# Mutating a nanobody against a DUF3791 domain-containing protein

The target is a DUF3791 domain-containing protein.

Target sequence: MSKKMKFFVYLLEKYAEWKNENAKNILEKWDKFLVTEKIFDMYEMYHIEAIENAFEDIELICAEKEALD

Starting nanobody: EVQLVESGGGLVQPGGSLRLSCAASGFTFSDDDMHWVRQAPGKGLEWIGRIDPGGSTDYAPSLKSLVTISRDNSKNTLYLQMNSLRAEDTATYYCVREAKKGNKVLGVHWGQGTTVTVSS

Backbone model:
């Protein structure tokens, strides 16, 4: 369904704005750290919650994966 | 290695038409949903539309009358036809792959983009 991809693009845009980072660099990290999978799996929750809840989950995943690197 | 290479961008006059292409490699192109997304200078990302493996399309309502997405699975190529171009259509246009296994999205792969400038 197109709505999950539309939400993903919106979330990526807002996260990139929040982090003041290039969206393409963020997407590469999200794919590598399985954040992309998480966002699509959590669509039913994330799209109706405050966007900051998704940001918090993303930050935790990225911190965990970077520590293991 | 997955690669998506957009082409066909350039300078066009208002009211004109342009067809963008995206050459895909490194994956089974015919299995995946493909999307177009654009970003105007200083603006956020805007989803344009998608096309499924069978050729069924879905578009952003504001763009539906202006764009057509098509694909040629034998050439691993995605297309975006744009008509009646306006200054607000000036943007970098990205080809986007929705990488799936079954019903699960595993990743989103993005090309480098091709730039369209509509002279005002």
């Amino acid at each position: 369904m197109s709505k999950k991809m539309k939400f993903f693009v919106y979330l990526l845009e807002k996260y990139a704005e929040w982090k003041n980072e290039n969206a393409k660099n963020i997407l590469e990290k999200w794919d590598k750290f399985l954040v992309t999978e998480k966002i699509f799996d959590m669509y039913e929750m994330y799209h109706i919650e405050a966007i900051e809840n998704a940001f918090e989950d993303i930050e935790l995943i990225c911190a965990e994966k970077e520590a293991l690197d | 290695e997955v690669q998506l290479v957009e082409s066909g961008g350039g300078l066009v006059q208002p009211g004109g038409s342009l067809r963008l292409s995206c050459a895909a490699s490194g994956f089974t192109f015919s299995d995946d949903d493909m999307h177009w997304v654009r970003q105007a200078p200083g603006k956020g990302l805007e989803w344009i539309g998608r096309i499924d493996p069978g050729g069924s399309t879905d578009y952003a309502p504001s763009l539906k009358s202006l764009v057509t997405i098509s694909r040629d699975n034998s050439k691993n190529t995605l297309y975006l036809q744009m008509n009646s171009l306006r200054a607000e259509d000036t943007a970098t246009y990205y080809c986007v792959r929705e990488a799936k296994k079954g019903n699960k999205v595993l990743g989103v792969h993005w090309g480098q983009g091709t730039t369209v400038t509509v002279s005002s």

All structures here are computer models, and every effect on binding is predicted from them rather than measured.

## Trial 1: H35V + E98L + V108Q + H109R

Binder residues H35 in CDR1 and E98 in CDR3 rest against target M5. Further along CDR3, V108 contacts target M5, F8, L27, T36 and F40 and makes a backbone hydrogen bond to target D31, which binder H109 only grazes.

The variant ranks worse, so the starting nanobody remains the working design. Q108 adds hydrogen bonds to target D31 and T36 but leaves M5 and F40. Trading hydrophobic packing for polar contacts may be the cost, though any of the mutations could contribute.

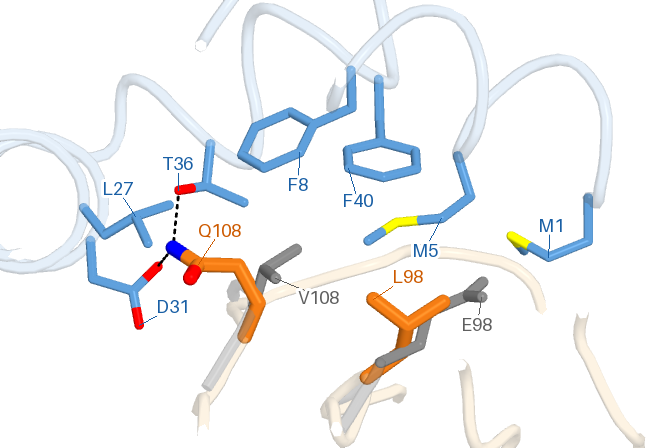
V108Q and E98L with target M1, M5, F8, L27, D31, T36 and F40, showing old side chains in gray, new ones in orange and target residues in blue. Each close-up shows one of several predicted models, with close polar atoms joined by dashes; some don't hold up in repeat predictions, and the text doesn't count them.

## Trial 2: K104R

K104 in CDR3 lies against target E37 and forms salt bridges with both E37 and D41. With arginine here, the ranking is essentially unchanged, and the mutation is not kept. R104 preserves the salt bridges without the packing, which suggests that either positive side chain suits this acidic patch.

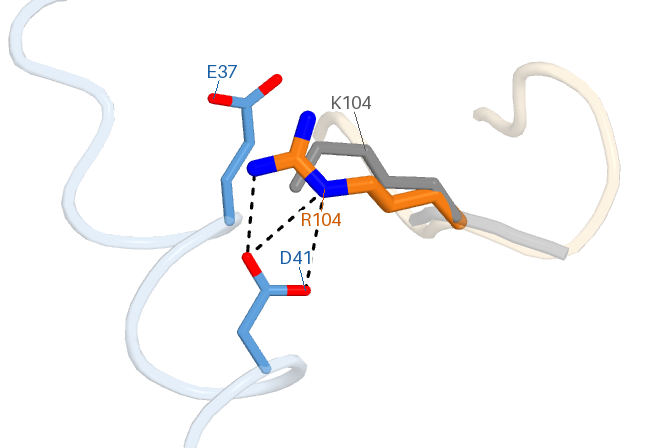
K104R beside target E37 and D41.

## Trial 3: D58S

D58 in CDR2 hydrogen-bonds to target S2. Serine is predicted to diminish binding, so aspartate stays. S58 still makes that hydrogen bond, and the contacts do not explain the drop. Possibly a charged carboxylate is a better partner here than a neutral hydroxyl.

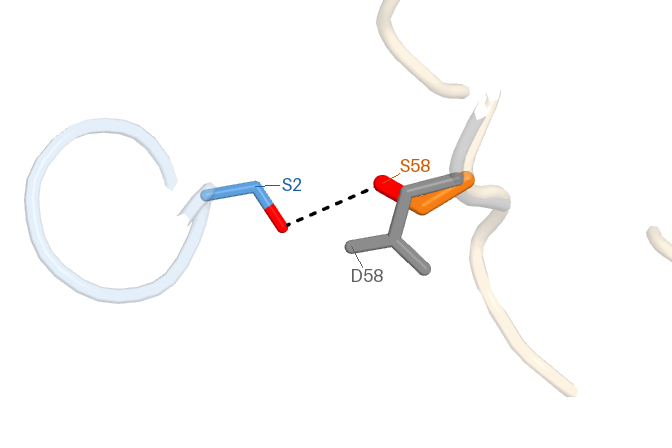
D58S next to target S2.

## Trial 4: V108T

This mutation swaps a methyl for a hydroxyl at V108, which sits among target M5, F8, L27, T36 and F40. The result ranks about level with the working design and is set aside.

T108 holds on to target M5, F8 and F40 while giving up L27, T36 and the backbone bond to D31. Threonine has nearly the same branched shape as valine, which probably explains the tolerance.

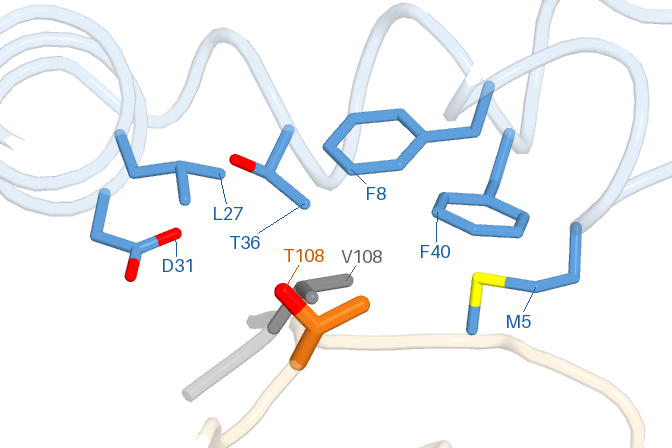
V108T among target M5, F8, L27, D31, T36 and F40.

## Trial 5: K104R + L106I + G107S + V108T

All these positions are in CDR3. K104 pairs with target E37 and D41, binder L106 leans on target E37, binder G107 skims target D31 and T36, and V108 occupies the hydrophobic patch around target F8.

The combination ranks far better and becomes the working design. S107 gains a hydrogen bond to target D31. R104 retains the salt bridges, I106 stays against target E37, and T108 contacts target M5, F8 and F40.

Since K104R and V108T were each neutral alone, the gain likely comes from G107S, L106I or the mutations acting together. The serine hydrogen bond is an attractive explanation, but this trial does not isolate it.

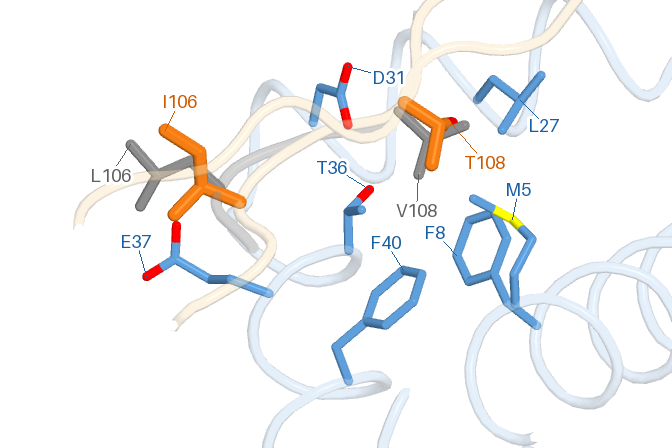
V108T and L106I with target M5, F8, L27, D31, T36, E37 and F40.

## Trial 6: P53T + I106T + S107K + T108V

P53 in CDR2 has no lasting target contact. In CDR3, I106 touches target E37, S107 bonds to target D31, and T108 meets target M5, F8 and F40.

Together the mutations are predicted to diminish binding sharply, and they are dropped. K107 lies against target D31 without a hydrogen bond, despite their opposite charges, and T106 hardly reaches the target. These losses may outweigh the contact V108 regains with target L27.

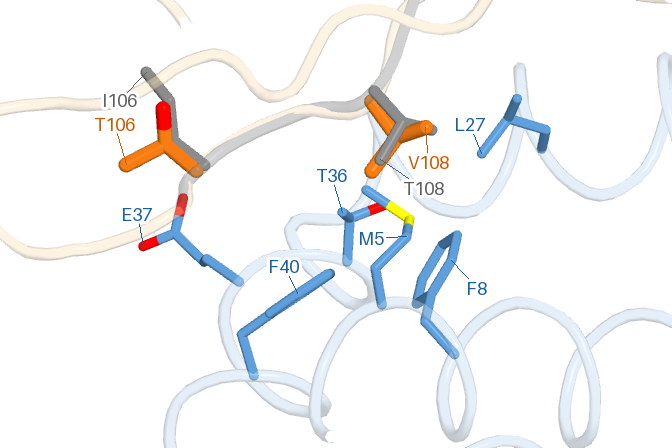
T108V and I106T with target M5, F8, L27, T36, E37 and F40.

## Trial 7: D58R

The charge is reversed at binder D58, which both touches and hydrogen-bonds to target S2. This ranks worse than the working design. R58 only brushes S2, and binder R50 loses its own hydrogen bond to that residue. Taken with D58S, the result suggests that negative charge helps here, perhaps because target K6 is nearby.

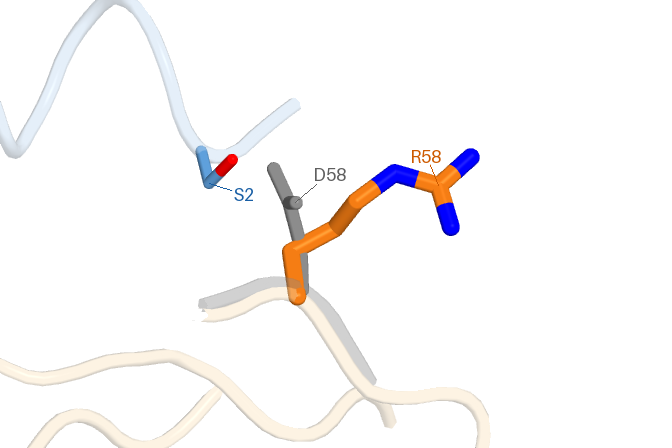
D58R next to target S2.

## Trial 8: R50N + K100W + I106E + T108D

R50 in CDR2 hydrogen-bonds to target S2, while K100 in CDR3 has no stable partner. Binder I106 contacts target E37, and T108 contacts target M5, F8 and F40.

The set ranks far worse and is discarded. The binder cannot be placed reliably, so its new contacts are unknown. Chemically, a carboxylate beside target E37 and another in a hydrophobic patch are both plausible liabilities.

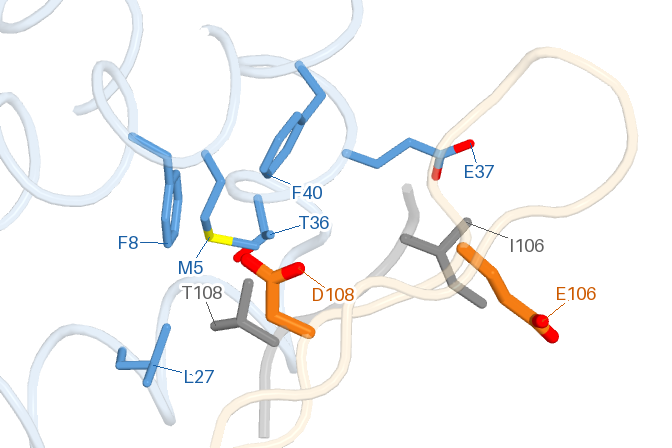
T108D and I106E with target M5, F8, L27, T36, E37 and F40.

## Trial 9: T108P

Proline replaces the binder threonine that nestles against target M5, F8 and F40. It is predicted to diminish binding greatly, and T108 stays. No dependable bound arrangement emerges. Proline restricts the backbone and removes its amide hydrogen, so it may distort this stretch of CDR3.

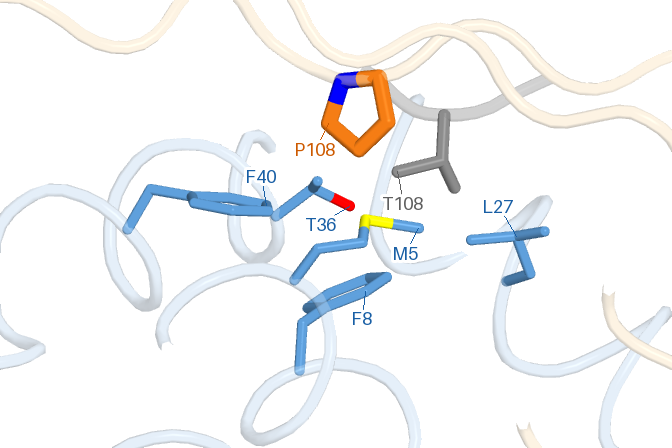
T108P with target M5, F8, L27, T36 and F40.

## Trial 10: R104Y

Binder R104 forms salt bridges with target E37 and D41. The tyrosine variant ranks worse and is not adopted. Y104 finds no consistent contact, and binder I106 also slips off target E37. Given that lysine and arginine were interchangeable, positive charge is probably what this position contributes.

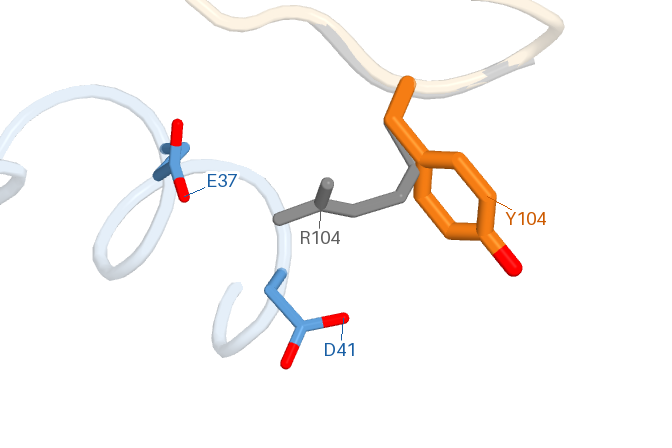
R104Y beside target E37 and D41.

## Trial 11: S107L

Binder S107 hydrogen-bonds to target D31. With leucine in its place, the design ranks far worse, so serine remains. L107 makes only glancing contact with target D31 and T36. A bulky hydrocarbon cannot donate a hydrogen bond to a carboxylate, and this single mutation supports the idea that the serine bond matters.

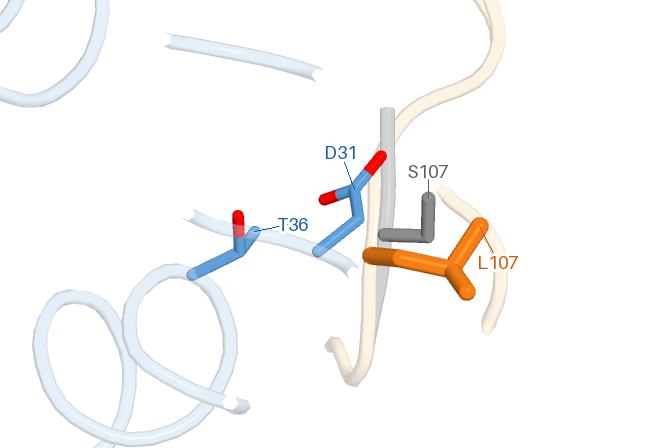
S107L near target D31 and T36.

## Trial 12: V105Y

V105 in CDR3 sits against the ring of target F40. Tyrosine is predicted to diminish binding severely and is rejected. The modelled complex is too uncertain for reading contacts, but a large aromatic side chain may simply not fit where the compact valine does.

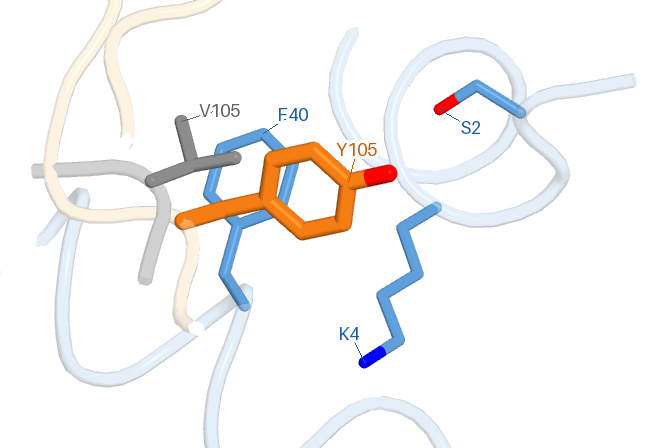
V105Y with target S2, K4 and F40.

## Trial 13: R104N + V105Y + S107I + T108F

In the working design, R104 pairs with target E37 and D41, V105 touches target F40, S107 bonds to target D31, and T108 meets target M5, F8 and F40.

This variant ranks far worse, leaving the working design as it is. Its position on the target is unresolved. V105Y alone caused a large drop, and removing the charge at 104 and the hydroxyl at 107 probably adds to it. T108F cannot be judged separately.

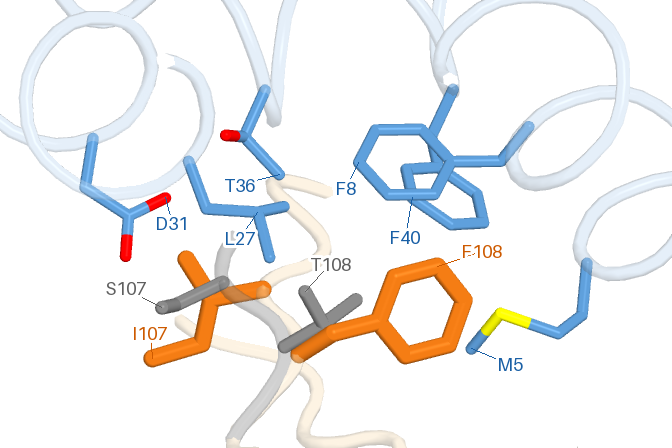
T108F and S107I, overlaid on the working design's pose, with target M5, F8, L27, D31, T36 and F40.

## Trial 14: D58E + K100G + V105L + I106M

Binder D58, V105 and I106 contact target S2, F40 and E37, respectively, while binder K100 has no persistent contact.

The four mutations rank far worse together, and none is kept. The replacements hold the same partners, and E58 even adds a salt bridge to target K6. Elsewhere, however, S107 loses its bond to target D31, and binder W47 and E98 come away from target S2 and M5. Different side-chain shapes or a more flexible glycine may shift the loop, so it pays to look beyond the mutated residues.

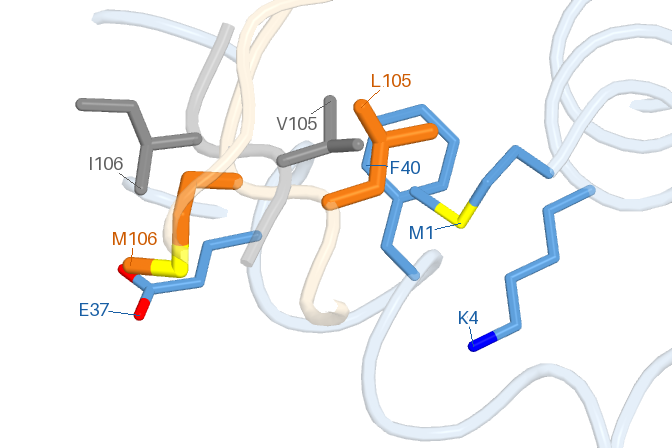
I106M and V105L with target M1, K4, E37 and F40.

## Trial 15: A99V + R104G + S107L + T108I

A99 in CDR3 has no regular target partner. R104 bridges to target E37 and D41, S107 bonds to target D31, and T108 lies on the hydrophobic patch around target F8.

These mutations are predicted to diminish binding heavily and are left behind. There is no trustworthy model of the complex to inspect. S107L was costly alone, and glycine cannot replace arginine's salt bridges, so both are likely contributors.

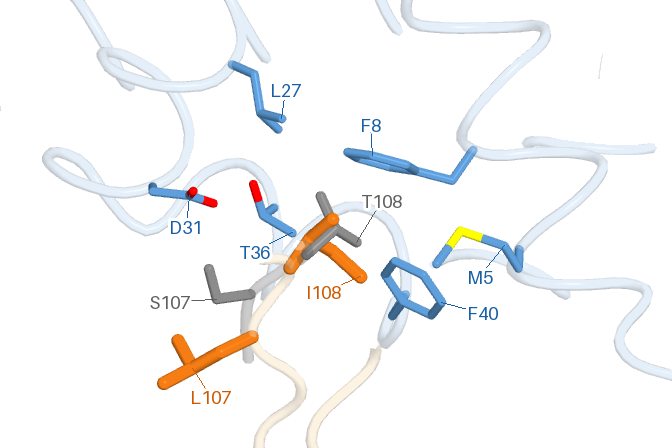
T108I and S107L with target M5, F8, L27, D31, T36 and F40.

## Trial 16: D33S

D33 in CDR1 makes no sustained contact with the target in the working design. Serine leaves the ranking about where it was, and D33 is retained. S33 does not engage the target either, which probably explains the indifference, although binder E98 loses touch with target M5.

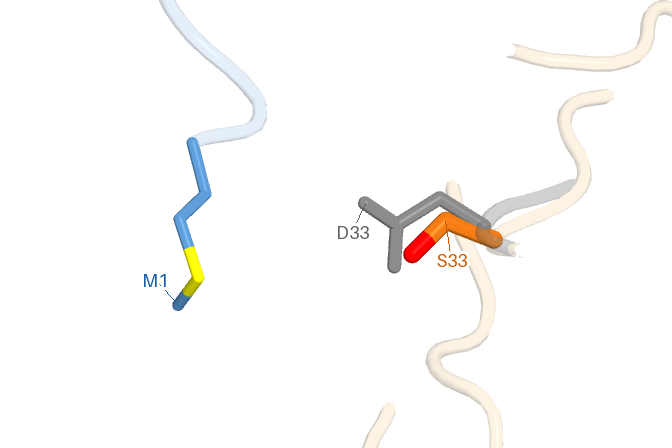
D33S near target M1.

## Trial 17: R50S

R50 in CDR2 presses against target S2 and hydrogen-bonds to it. Shortening it to serine is predicted to boost binding, and R50S joins the working design.

S50 scarcely reaches S2, but framework W47 now contacts target V9, and V96 in CDR3 meets target M5. Removing a long, charged side chain may let these hydrophobic surfaces settle together, or ease repulsion from target K6. Either could be worth more than the lost hydrogen bond.

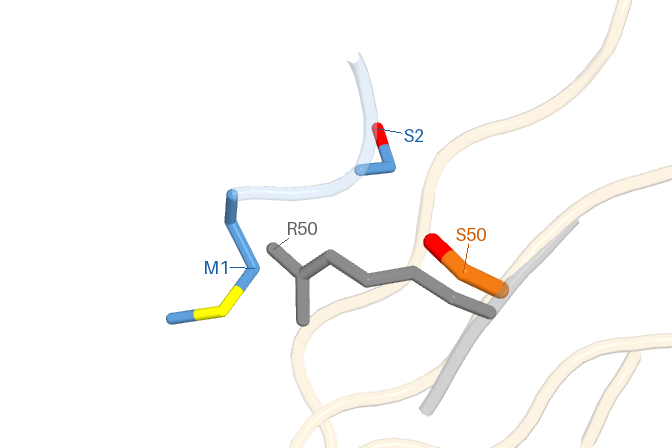
R50S near target M1 and S2.

## Trial 18: S107L

Leucine again replaces the serine that bonds to target D31, this time with S50 in the binder. The variant ranks worse, and S107 stays. L107 merely skims target D31 and T36, while binder T108 loses contact with target F8. The preference for serine holds in both backgrounds, probably because of its hydrogen bond and small size.

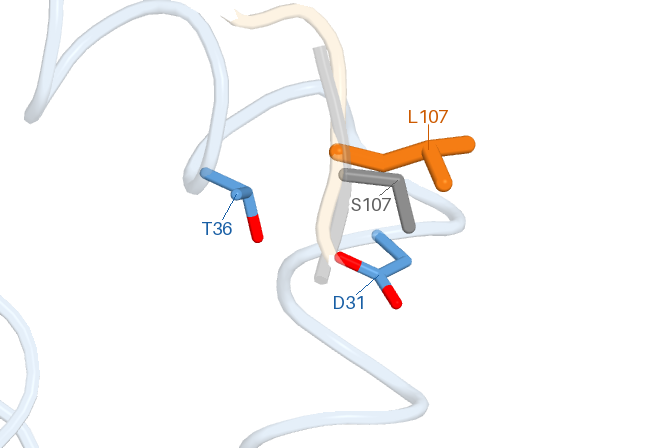
S107L beside target D31 and T36.

## Trial 19: I106D

Binder I106 rests against target E37. Aspartate here ranks far worse and is not carried forward. D106 puts a negative charge close to E37, and the neighbouring binder S107 loses its hydrogen bond to target D31. Repulsion likely pushes this part of CDR3 away from the acidic surface.

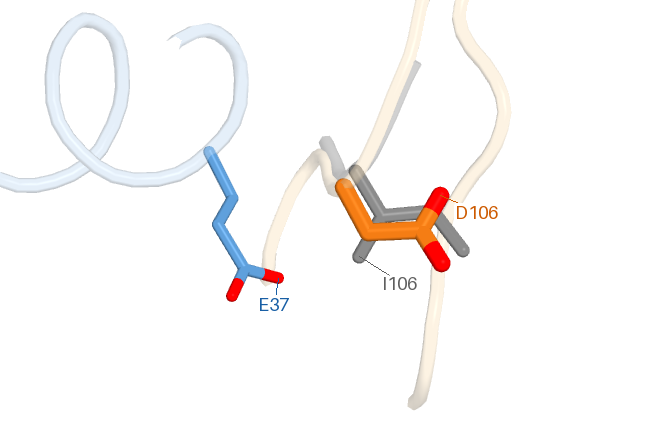
I106D beside target E37.

## What this target wants from a binder

The best design is the one from trial 17, carrying R50S + K104R + L106I + G107S + V108T. It ranks far better than the starting nanobody, and its interface is predicted with confidence.

Final sequence: EVQLVESGGGLVQPGGSLRLSCAASGFTFSDDDMHWVRQAPGKGLEWIGSIDPGGSTDYAPSLKSLVTISRDNSKNTLYLQMNSLRAEDTATYYCVREAKKGNRVISTHWGQGTTVTVSS

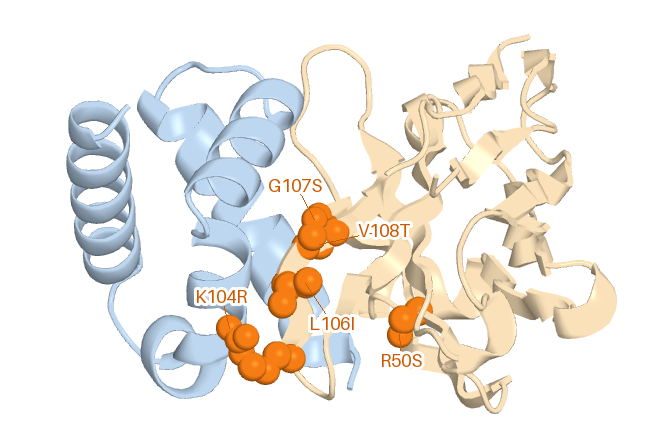
The whole final complex, with the target in pale blue, the binder in pale orange and side chains that differ from the start as orange spheres.

The predictions favor a CDR3 that matches both the target's acidic residues and the hydrophobic patch beside them. Binder position 104 prefers lysine or arginine for target E37 and D41, and 105 suits a compact valine against target F40. Position 106 does well with a branched hydrophobic residue alongside target E37. Serine at 107 supplies the hydrogen bond to target D31, and a small branched threonine or valine at 108 fits target M5, F8 and F40.

In CDR2, the predictions favor aspartate at 58, bonded to target S2, and serine over arginine at 50. Framework residues V37, L45, W47 and W110 complete the modelled interface, covering target S2, K6, V9, L12 and L27, though no trial tests their replacement.

The changes to avoid, by these predictions, are negative charge at binder 106, a bulky replacement for serine at 107, proline at 108, tyrosine at 105, and loss of the charge at 58 or 104.